Substitutions in a nanobody directed at the copper chaperone CopZ

The target is the copper chaperone CopZ from the Terrabacteria group: MKKEISIEGMSCAHCVKHVTEALESLAGVSKVQVSLESKSATIETDGKVSNTDIATAIEEAGYDIVNISDK

The starting nanobody, numbered sequentially rather than by an antibody scheme: QVQLQESGGGLVQAGGSLRLSCTTSGRNFIILRDSWFRQAPGEEREFVGAISVLAGRTYYADSVKGRFTISRDNAKNTFYLQMNSLKTEDTAVYYCAARALSDTGNGVAKVYWGQGTQVTVSS

Computed backbone of the complex, before any changes:
């Protein structure tokens, strides 16, 4: 299961690393790819990761979640 | 749909204190941020402060730092604005707002607004 997450507040490679680490720490998440250009991340999940878990990870890392889409 | 209701507004003398409350209701939403804004007559609505609900971080406009405090009671789905050392320039209609995302499926974060409560600070 693949999800795309739109994020505001990422401005540099350091931000990319933070978001990558936050999402990789979620149980059942793999293949995390973060893009400054698209202001988004994509992940693959086992289907048990909730929108709350994703939003919590992004917001705790210091960035604003805008959208979560299933792909 | 998220709905917000402010309470606690009123008339207070300069130097006094007042506490506003905002209760949120709705199902299947993740509340991301609770905010307070204010608007004085003839002016644009201005940011007062916010709490990032999931991160627990608070943010304040420079004009209110040290005087206003935001807090949240998760059990009551209520957040508060404690206003101390009030000044006449704090006179405004105060609005609460919540930024929320659908708990399930696809979701775009949206901002929902309360109806406003009047705060009047007299000298």
């Amino acid at each position: 299961m693949k999800k795309e997450i739109s994020i505001e507040g990422m401005s540099c490679a350091h931000c990319v690393k933070h978001v990558t680490e936050a999402l990789e720490s979620l149980a059942g998440v793999s293949k995390v790819q973060v893009s400054l250009e698209s202001k988004s991340a994509t992940i693959e999940t086992d289907g048990k990761v909730s929108n709350t878990d994703i939003a919590t990870a992004i917001e705790e890392a210091g960035y604003d979640i805008v959208n979560i889409s299933d792909k | 749909q998220v709905q917000l209701q402010e309470s606690g507004g009123g008339l207070v003398q300069a130097g006094g204190s007042l506490r506003l409350s905002c209760t949120t209701s709705g199902r299947n939403f993740i509340i991301l941020r609770d905010s307070w804004f204010r608007q004085a007559p003839g002016e644009e609505r201005e940011f007062v402060g916010a709490i990032s609900v999931l991160a627990g971080r608070t943010y304040y406009a420079d004009s209110v730092k040290g005087r206003f405090t935001i807090s949240r009671d998760n059990a009551k789905n209520t957040f508060y604005l404690q206003m101390n050392s009030l000044k006449t320039e704090d006179t405004a209609v105060y609005y609460c707002a919540a930024r929320a995302l659908s708990d399930t499926g696809n979701g775009v974060a949206k901002v929902y607004w309360g109806q406003g409560t009047q705060v009047t600070v007299s000298s």

Every structure and binding effect described here is a computed prediction, and none has been measured.

Round 1. The binder takes leucine in place of Asn106, a CDR3 residue that rests against the target's Ser69 and hydrogen-bonds to the backbone of its Asp70. In this mutant, predicted binding is greatly diminished. No reliable bound arrangement emerges, perhaps because leucine, though similar in size, lacks the amide that makes the hydrogen bond. The starting design remains the baseline, the best design so far, on which each round builds.

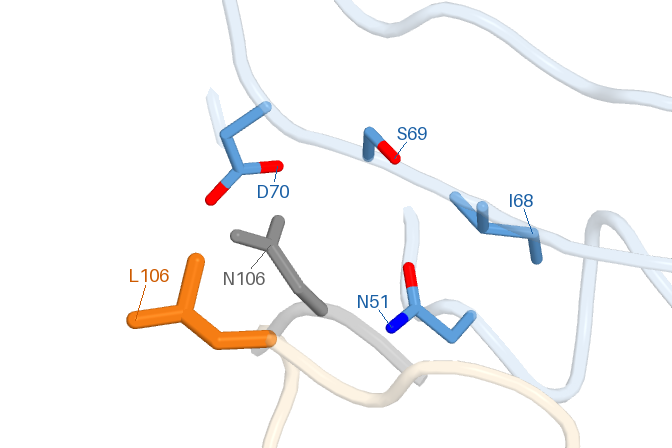
Leucine in place of binder Asn106, with the old side chain gray, the new one orange, and target residues Asn51, Ile68, Ser69 and Asp70 blue. Here and below, any dashes link polar atoms that lie close in one sampled model; only those that persist from model to model count as bonds in the text.

Round 2. Serine goes in place of the binder's Ala55, in CDR2, which only grazes the target's Glu59 and Glu60. Modelled target engagement is reduced relative to the baseline, and alanine stays. The variant cannot be placed on the target with confidence, and such light original contacts leave the loss unexplained.

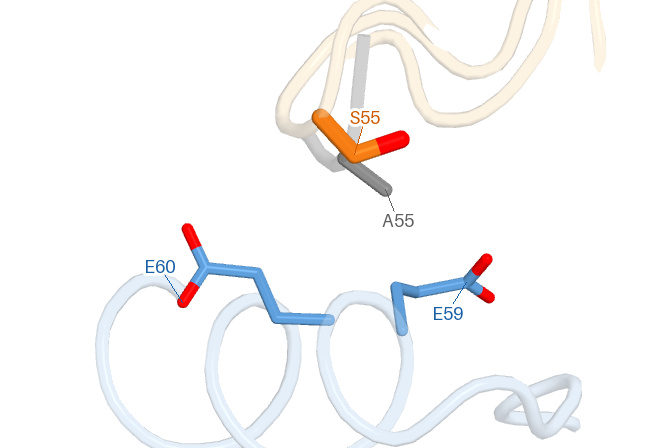
Serine in place of binder Ala55, overlaid on the baseline's pose, with target Glu59 and Glu60.

Round 3. Next is isoleucine in place of Gly107, whose backbone, in CDR3, hydrogen-bonds to that of Ile68 in a target strand. Should the binder carry this substitution, its affinity is expected to fall steeply. The complex becomes uncertain, and glycine is kept. Paired backbones lie close together, so a bulky, branched side chain may hinder their approach.

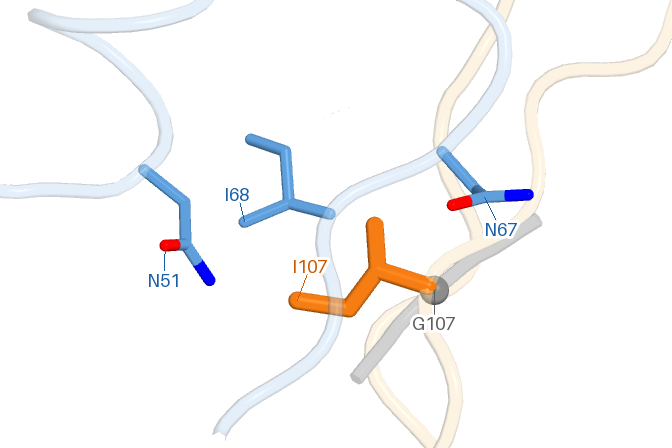
Isoleucine in place of binder Gly107, with target Asn51, Asn67 and Ile68.

Round 4. The binder receives tyrosine in place of Asn106, the residue that meets target Ser69 and the backbone of Asp70. Applied to this binder, the substitution is predicted to be highly detrimental, and it is dropped. No dependable binding mode appears. Tyrosine can form hydrogen bonds, but its hydroxyl sits beyond a large ring and probably cannot stand in for the short amide.

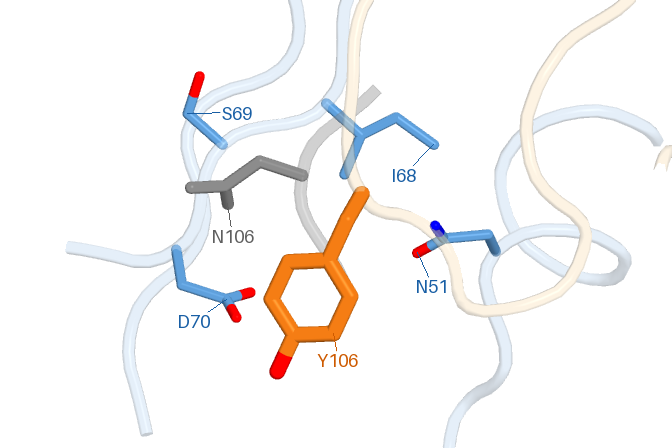
Tyrosine in place of binder Asn106, overlaid on the baseline's pose, with target Asn51, Ile68, Ser69 and Asp70.

Round 5. This round puts leucine in place of Gly107, the binder's backbone partner for target Ile68. The variant's computed affinity appears lower than the baseline's, though the drop is smaller than with isoleucine. Its placement is again uncertain, and glycine stays. Bulk is the likely shared problem, with leucine perhaps less disruptive because it branches farther from the backbone.

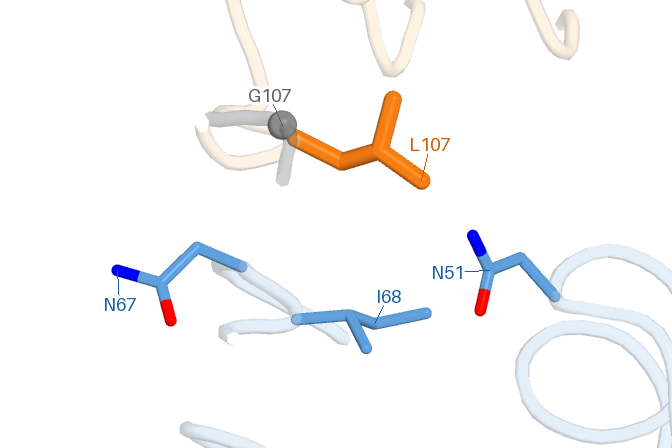
Leucine in place of binder Gly107, with target Asn51, Asn67 and Ile68.

Round 6. In CDR1, lysine goes in place of Arg33, which forms a salt bridge with the target's Asp64. The mutant's predicted binding is roughly preserved, and the baseline stands. Lysine holds no lasting contact with the target. Meanwhile, target Glu59 loses its salt bridge with binder Arg99 and gains a hydrogen bond from binder Ser52. Either the two bridges contribute little, or the new bond offsets their loss.

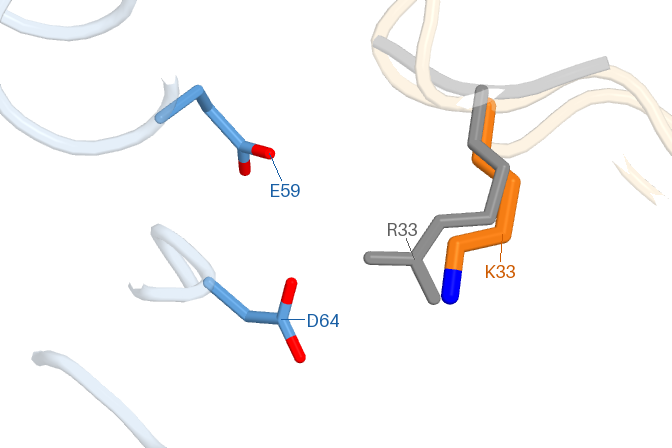
Lysine in place of binder Arg33, with target Glu59 and Asp64.

Round 7. Serine is tried in place of Asp103, a CDR3 residue that brushes the target's Asn51 and Thr52. Modelled engagement is comparable to the baseline, so aspartate remains. Serine only skims Asn51, and the bridge from binder Arg99 to target Glu59 disappears again. Neither that bridge nor the charge at position 103 seems essential.

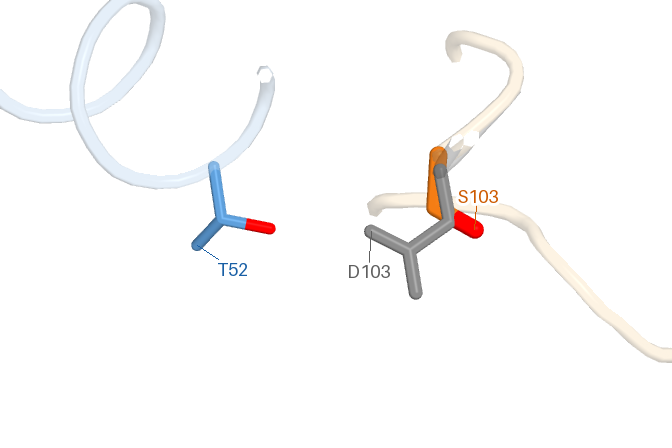
Serine in place of binder Asp103, with target Thr52.

Round 8. CDR3 takes arginine in place of Val108, which makes only faint contact with the target's Val66 and Asn67. Should the binder carry it, affinity is expected to rise. The new residue hydrogen-bonds to Asn67 through its backbone, while binder Arg33 and Arg99 lose their salt bridges to target Asp64 and Glu59. A better fit along the target strand plausibly outweighs those charge pairs. This variant becomes the baseline.

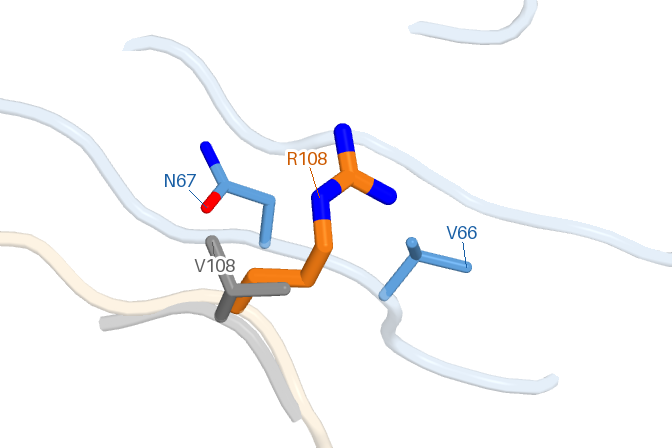
Arginine in place of binder Val108, with target Val66 and Asn67.

Round 9. Phenylalanine goes in place of Gly105, a CDR3 residue whose backbone hydrogen-bonds to the target's Asn51. In this binder, the substitution is predicted to be very harmful to binding, and it is set aside. No convincing complex forms. Glycine permits backbone angles that other residues resist, and the loop may need either that freedom or the space the ring would occupy.

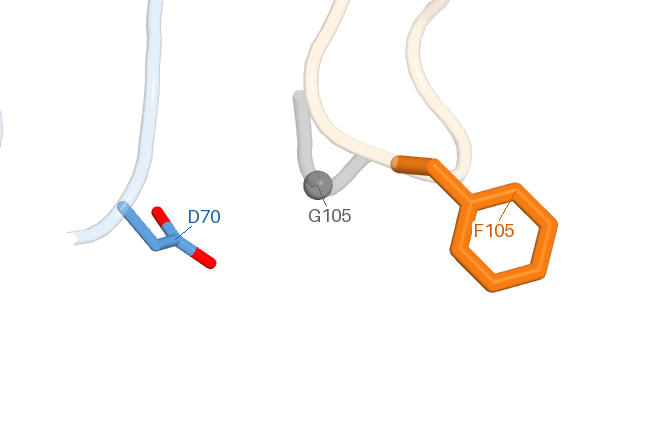
Phenylalanine in place of binder Gly105, with target Asp70.

Round 10. The binder now has aspartate in place of Gly105, the same backbone link to target Asn51. Its computed affinity appears far below the baseline's, so glycine is retained. The bound geometry is again unresolved. Repulsion from target Asp70 could contribute, but similar results from two such different side chains point toward a need for glycine itself.

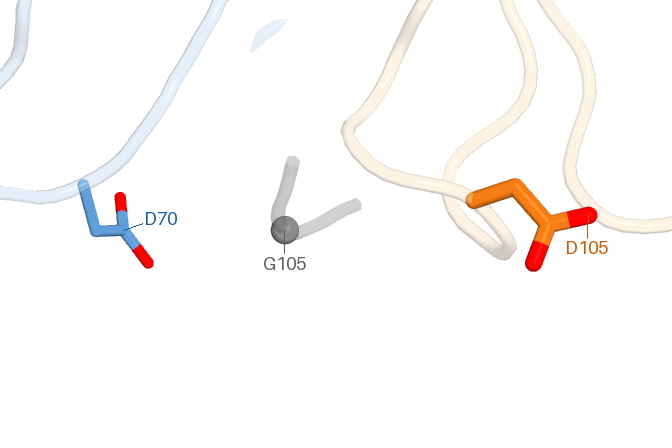
Aspartate in place of binder Gly105, overlaid on the baseline's pose, with target Asp70.

Round 11. In CDR2, serine goes in place of Leu54, which nestles against Ala55, Thr56 and Glu59 on a target helix. Predicted binding of the mutant is sharply diminished, and leucine stays. Serine lies against target Glu60 instead of those residues. A small polar side chain probably cannot cover the helix surface that leucine shields from water.

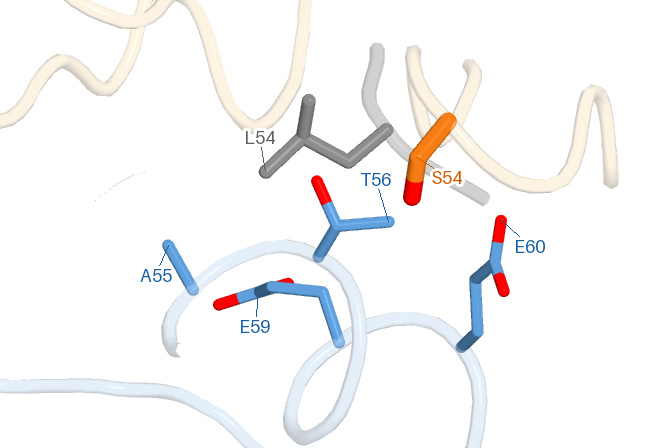
Serine in place of binder Leu54, with target Ala55, Thr56, Glu59 and Glu60.

Round 12. Valine comes in place of Arg99, a CDR3 residue that hydrogen-bonds to the backbone of target Ile65. Modelled engagement is greatly reduced relative to the baseline, which keeps its arginine. The variant finds no trustworthy position on the target. Since this baseline already lacks the salt bridge to target Glu59, the likelier loss is arginine's long reach to Ile65, which short, nonpolar valine cannot reproduce.

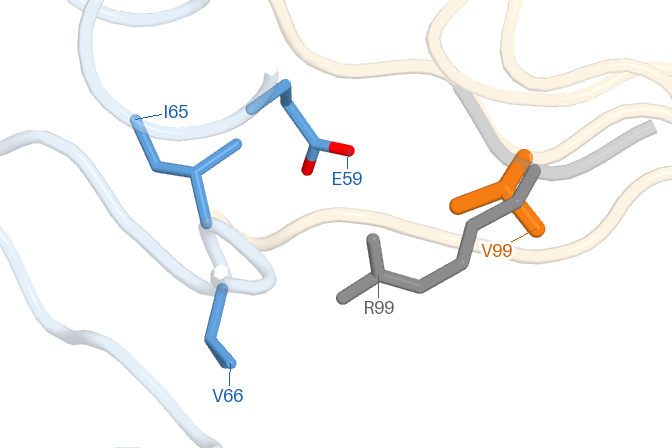
Valine in place of binder Arg99, with target Glu59, Ile65 and Val66.

Round 13. The substitution is phenylalanine in place of Gly107, where the binder's backbone pairs with target Ile68. Should the binder carry this ring, its affinity is expected to drop a long way. No clear binding mode results, and the baseline is unchanged. As with isoleucine and leucine, a large hydrophobic side chain seems to crowd the pairing.

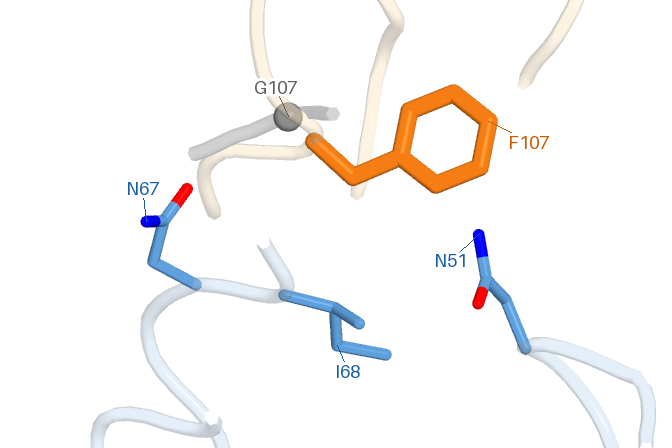
Phenylalanine in place of binder Gly107, with target Asn51, Asn67 and Ile68.

Round 14. Tyrosine in place of Asn106 is now tried in the binder carrying Arg108, where the asparagine still contacts target Ser69 and the Asp70 backbone. Applied here, it is predicted to be strongly detrimental and is discarded. The complex is as uncertain as in round 4, suggesting that the change at position 108 does not relax the preference for a compact amide.

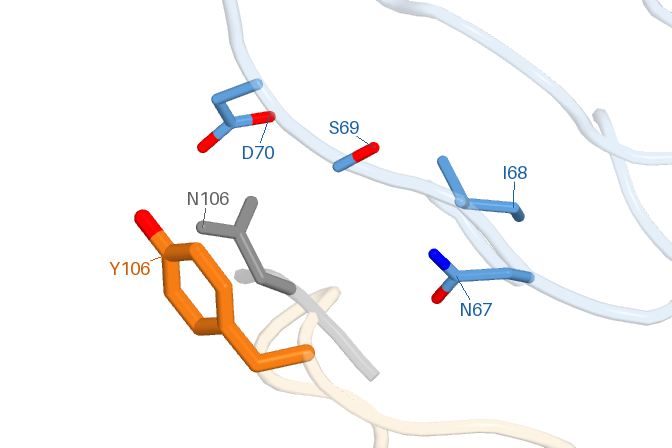
Tyrosine in place of binder Asn106, with target Asn67, Ile68, Ser69 and Asp70.

Round 15. The binder takes serine in place of Gly107, at the backbone hydrogen bond to target Ile68. This variant's computed affinity appears higher than the baseline's. The hydrogen bond survives, and neighbouring Arg108 now settles against target Asn67. Serine is presumably small enough to fit where the larger residues do not, and may steady the loop by being less flexible than glycine. Ser107 joins Arg108 in the baseline.

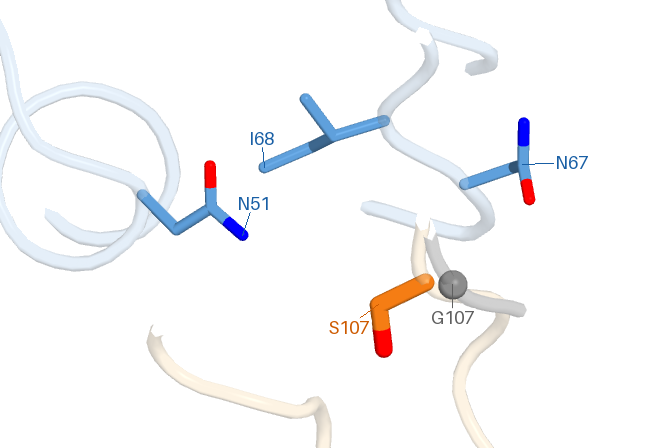
Serine in place of binder Gly107, with target Asn51, Asn67 and Ile68.

Round 16. Glycine goes in place of Ser102, another CDR3 residue whose backbone hydrogen-bonds to target Asn51. In this mutant, predicted binding is enhanced. The bond to Asn51 persists, while binder Arg108 loses its backbone bond to target Asn67, so the contacts do not explain the gain. Glycine may simply let the loop turn with less strain. Gly102 is carried forward into the baseline.

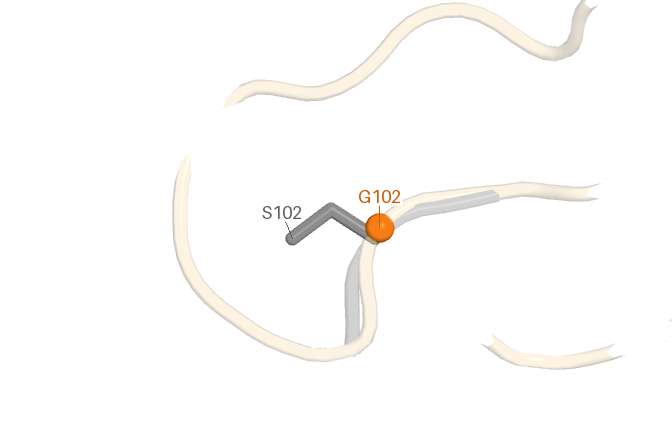
Glycine in place of binder Ser102, with no target residue close enough to be drawn.

Round 17. CDR3 receives aspartate in place of Thr104, which has only glancing contact with target Asn51. Modelled engagement is much reduced relative to the baseline, and threonine stays. Aspartate finds no stable partner, binder Gly102 and Gly105 both lose their bonds to Asn51, and binder Leu101 comes away from target Ile65. Binder Ala55 gains contact with target Glu60, and Arg99 regains its bridge to target Glu59, but these apparently cannot compensate for what looks like a displaced loop.

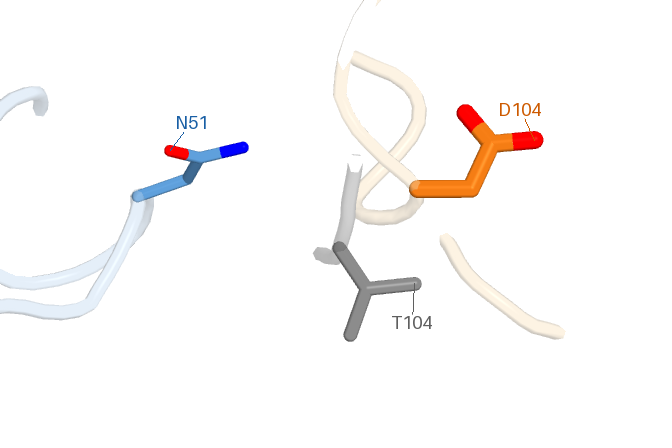
Aspartate in place of binder Thr104, with target Asn51.

Round 18. Phenylalanine is tried in place of the binder's Arg108, which lies against target Asn67. Should the binder carry it, affinity is expected to fall, so arginine is kept. Phenylalanine also lies against Asn67, leaving no obvious explanation in the contacts. A flexible, positive side chain may suit this polar, rather acidic surface better than either valine or an aromatic ring.

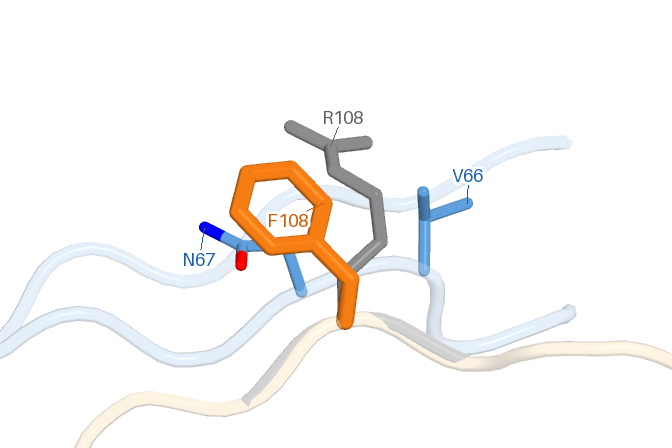
Phenylalanine in place of binder Arg108, with target Val66 and Asn67.

Round 19. The binder has glycine in place of Thr104, the residue that just brushes target Asn51. Its computed affinity appears far lower than that of the baseline, which stands. Glycine brushes Asn51 too, so direct contact does not account for the loss. Together with round 17, this suggests that threonine helps hold the loop in shape.

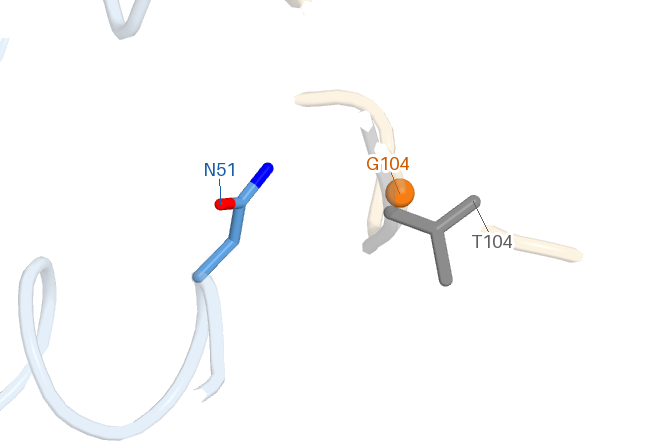
Glycine in place of binder Thr104, with target Asn51.

The best design overall carries glycine in place of Ser102, serine in place of Gly107 and arginine in place of Val108. It is predicted to bind far better than the starting nanobody, and its interface is modelled with confidence.

Its sequence is: QVQLQESGGGLVQAGGSLRLSCTTSGRNFIILRDSWFRQAPGEEREFVGAISVLAGRTYYADSVKGRFTISRDNAKNTFYLQMNSLKTEDTAVYYCAARALGDTGNSRAKVYWGQGTQVTVSS

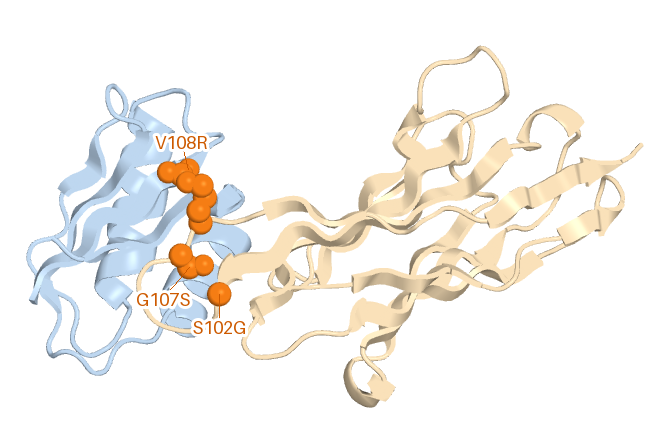
The whole final complex, with the target pale blue, the binder pale orange and the side chains that differ from the start shown as orange spheres.

Against CopZ, the predictions favor a CDR3 that lays its backbone along the target's strand. Binder Ser107 and Ala109 pair with target Ile68 and Val66, while the backbones of binder Gly102 and Gly105 hold target Asn51. The preferred residues seem to be those that support this shape: glycine at 102 and 105, threonine at 104 despite its scant contact, and a small residue at 107, with serine ahead of glycine.

Among binder side chains that meet the target, the predictions favor hydrophobic leucine at 54 against the helix, long arginine at 99 reaching the Ile65 backbone, compact asparagine at 106 bonding to the Asp70 backbone, and arginine at 108 beside Asn67. Binder Ile30, Leu32 and Leu101 add packing, and Arg57 bonds to the backbone of target Glu60, though no round tests them.

Salt bridges appear to matter less. The one from binder Arg33 to target Asp64 is present in the final design, but predicted binding holds or improves in some variants that lack it. The changes to avoid, by these predictions, are bulky residues at 106 or 107, an aromatic ring at 108, serine at binder position 55, replacement of Thr104 or Gly105, and shortening of Leu54 or Arg99.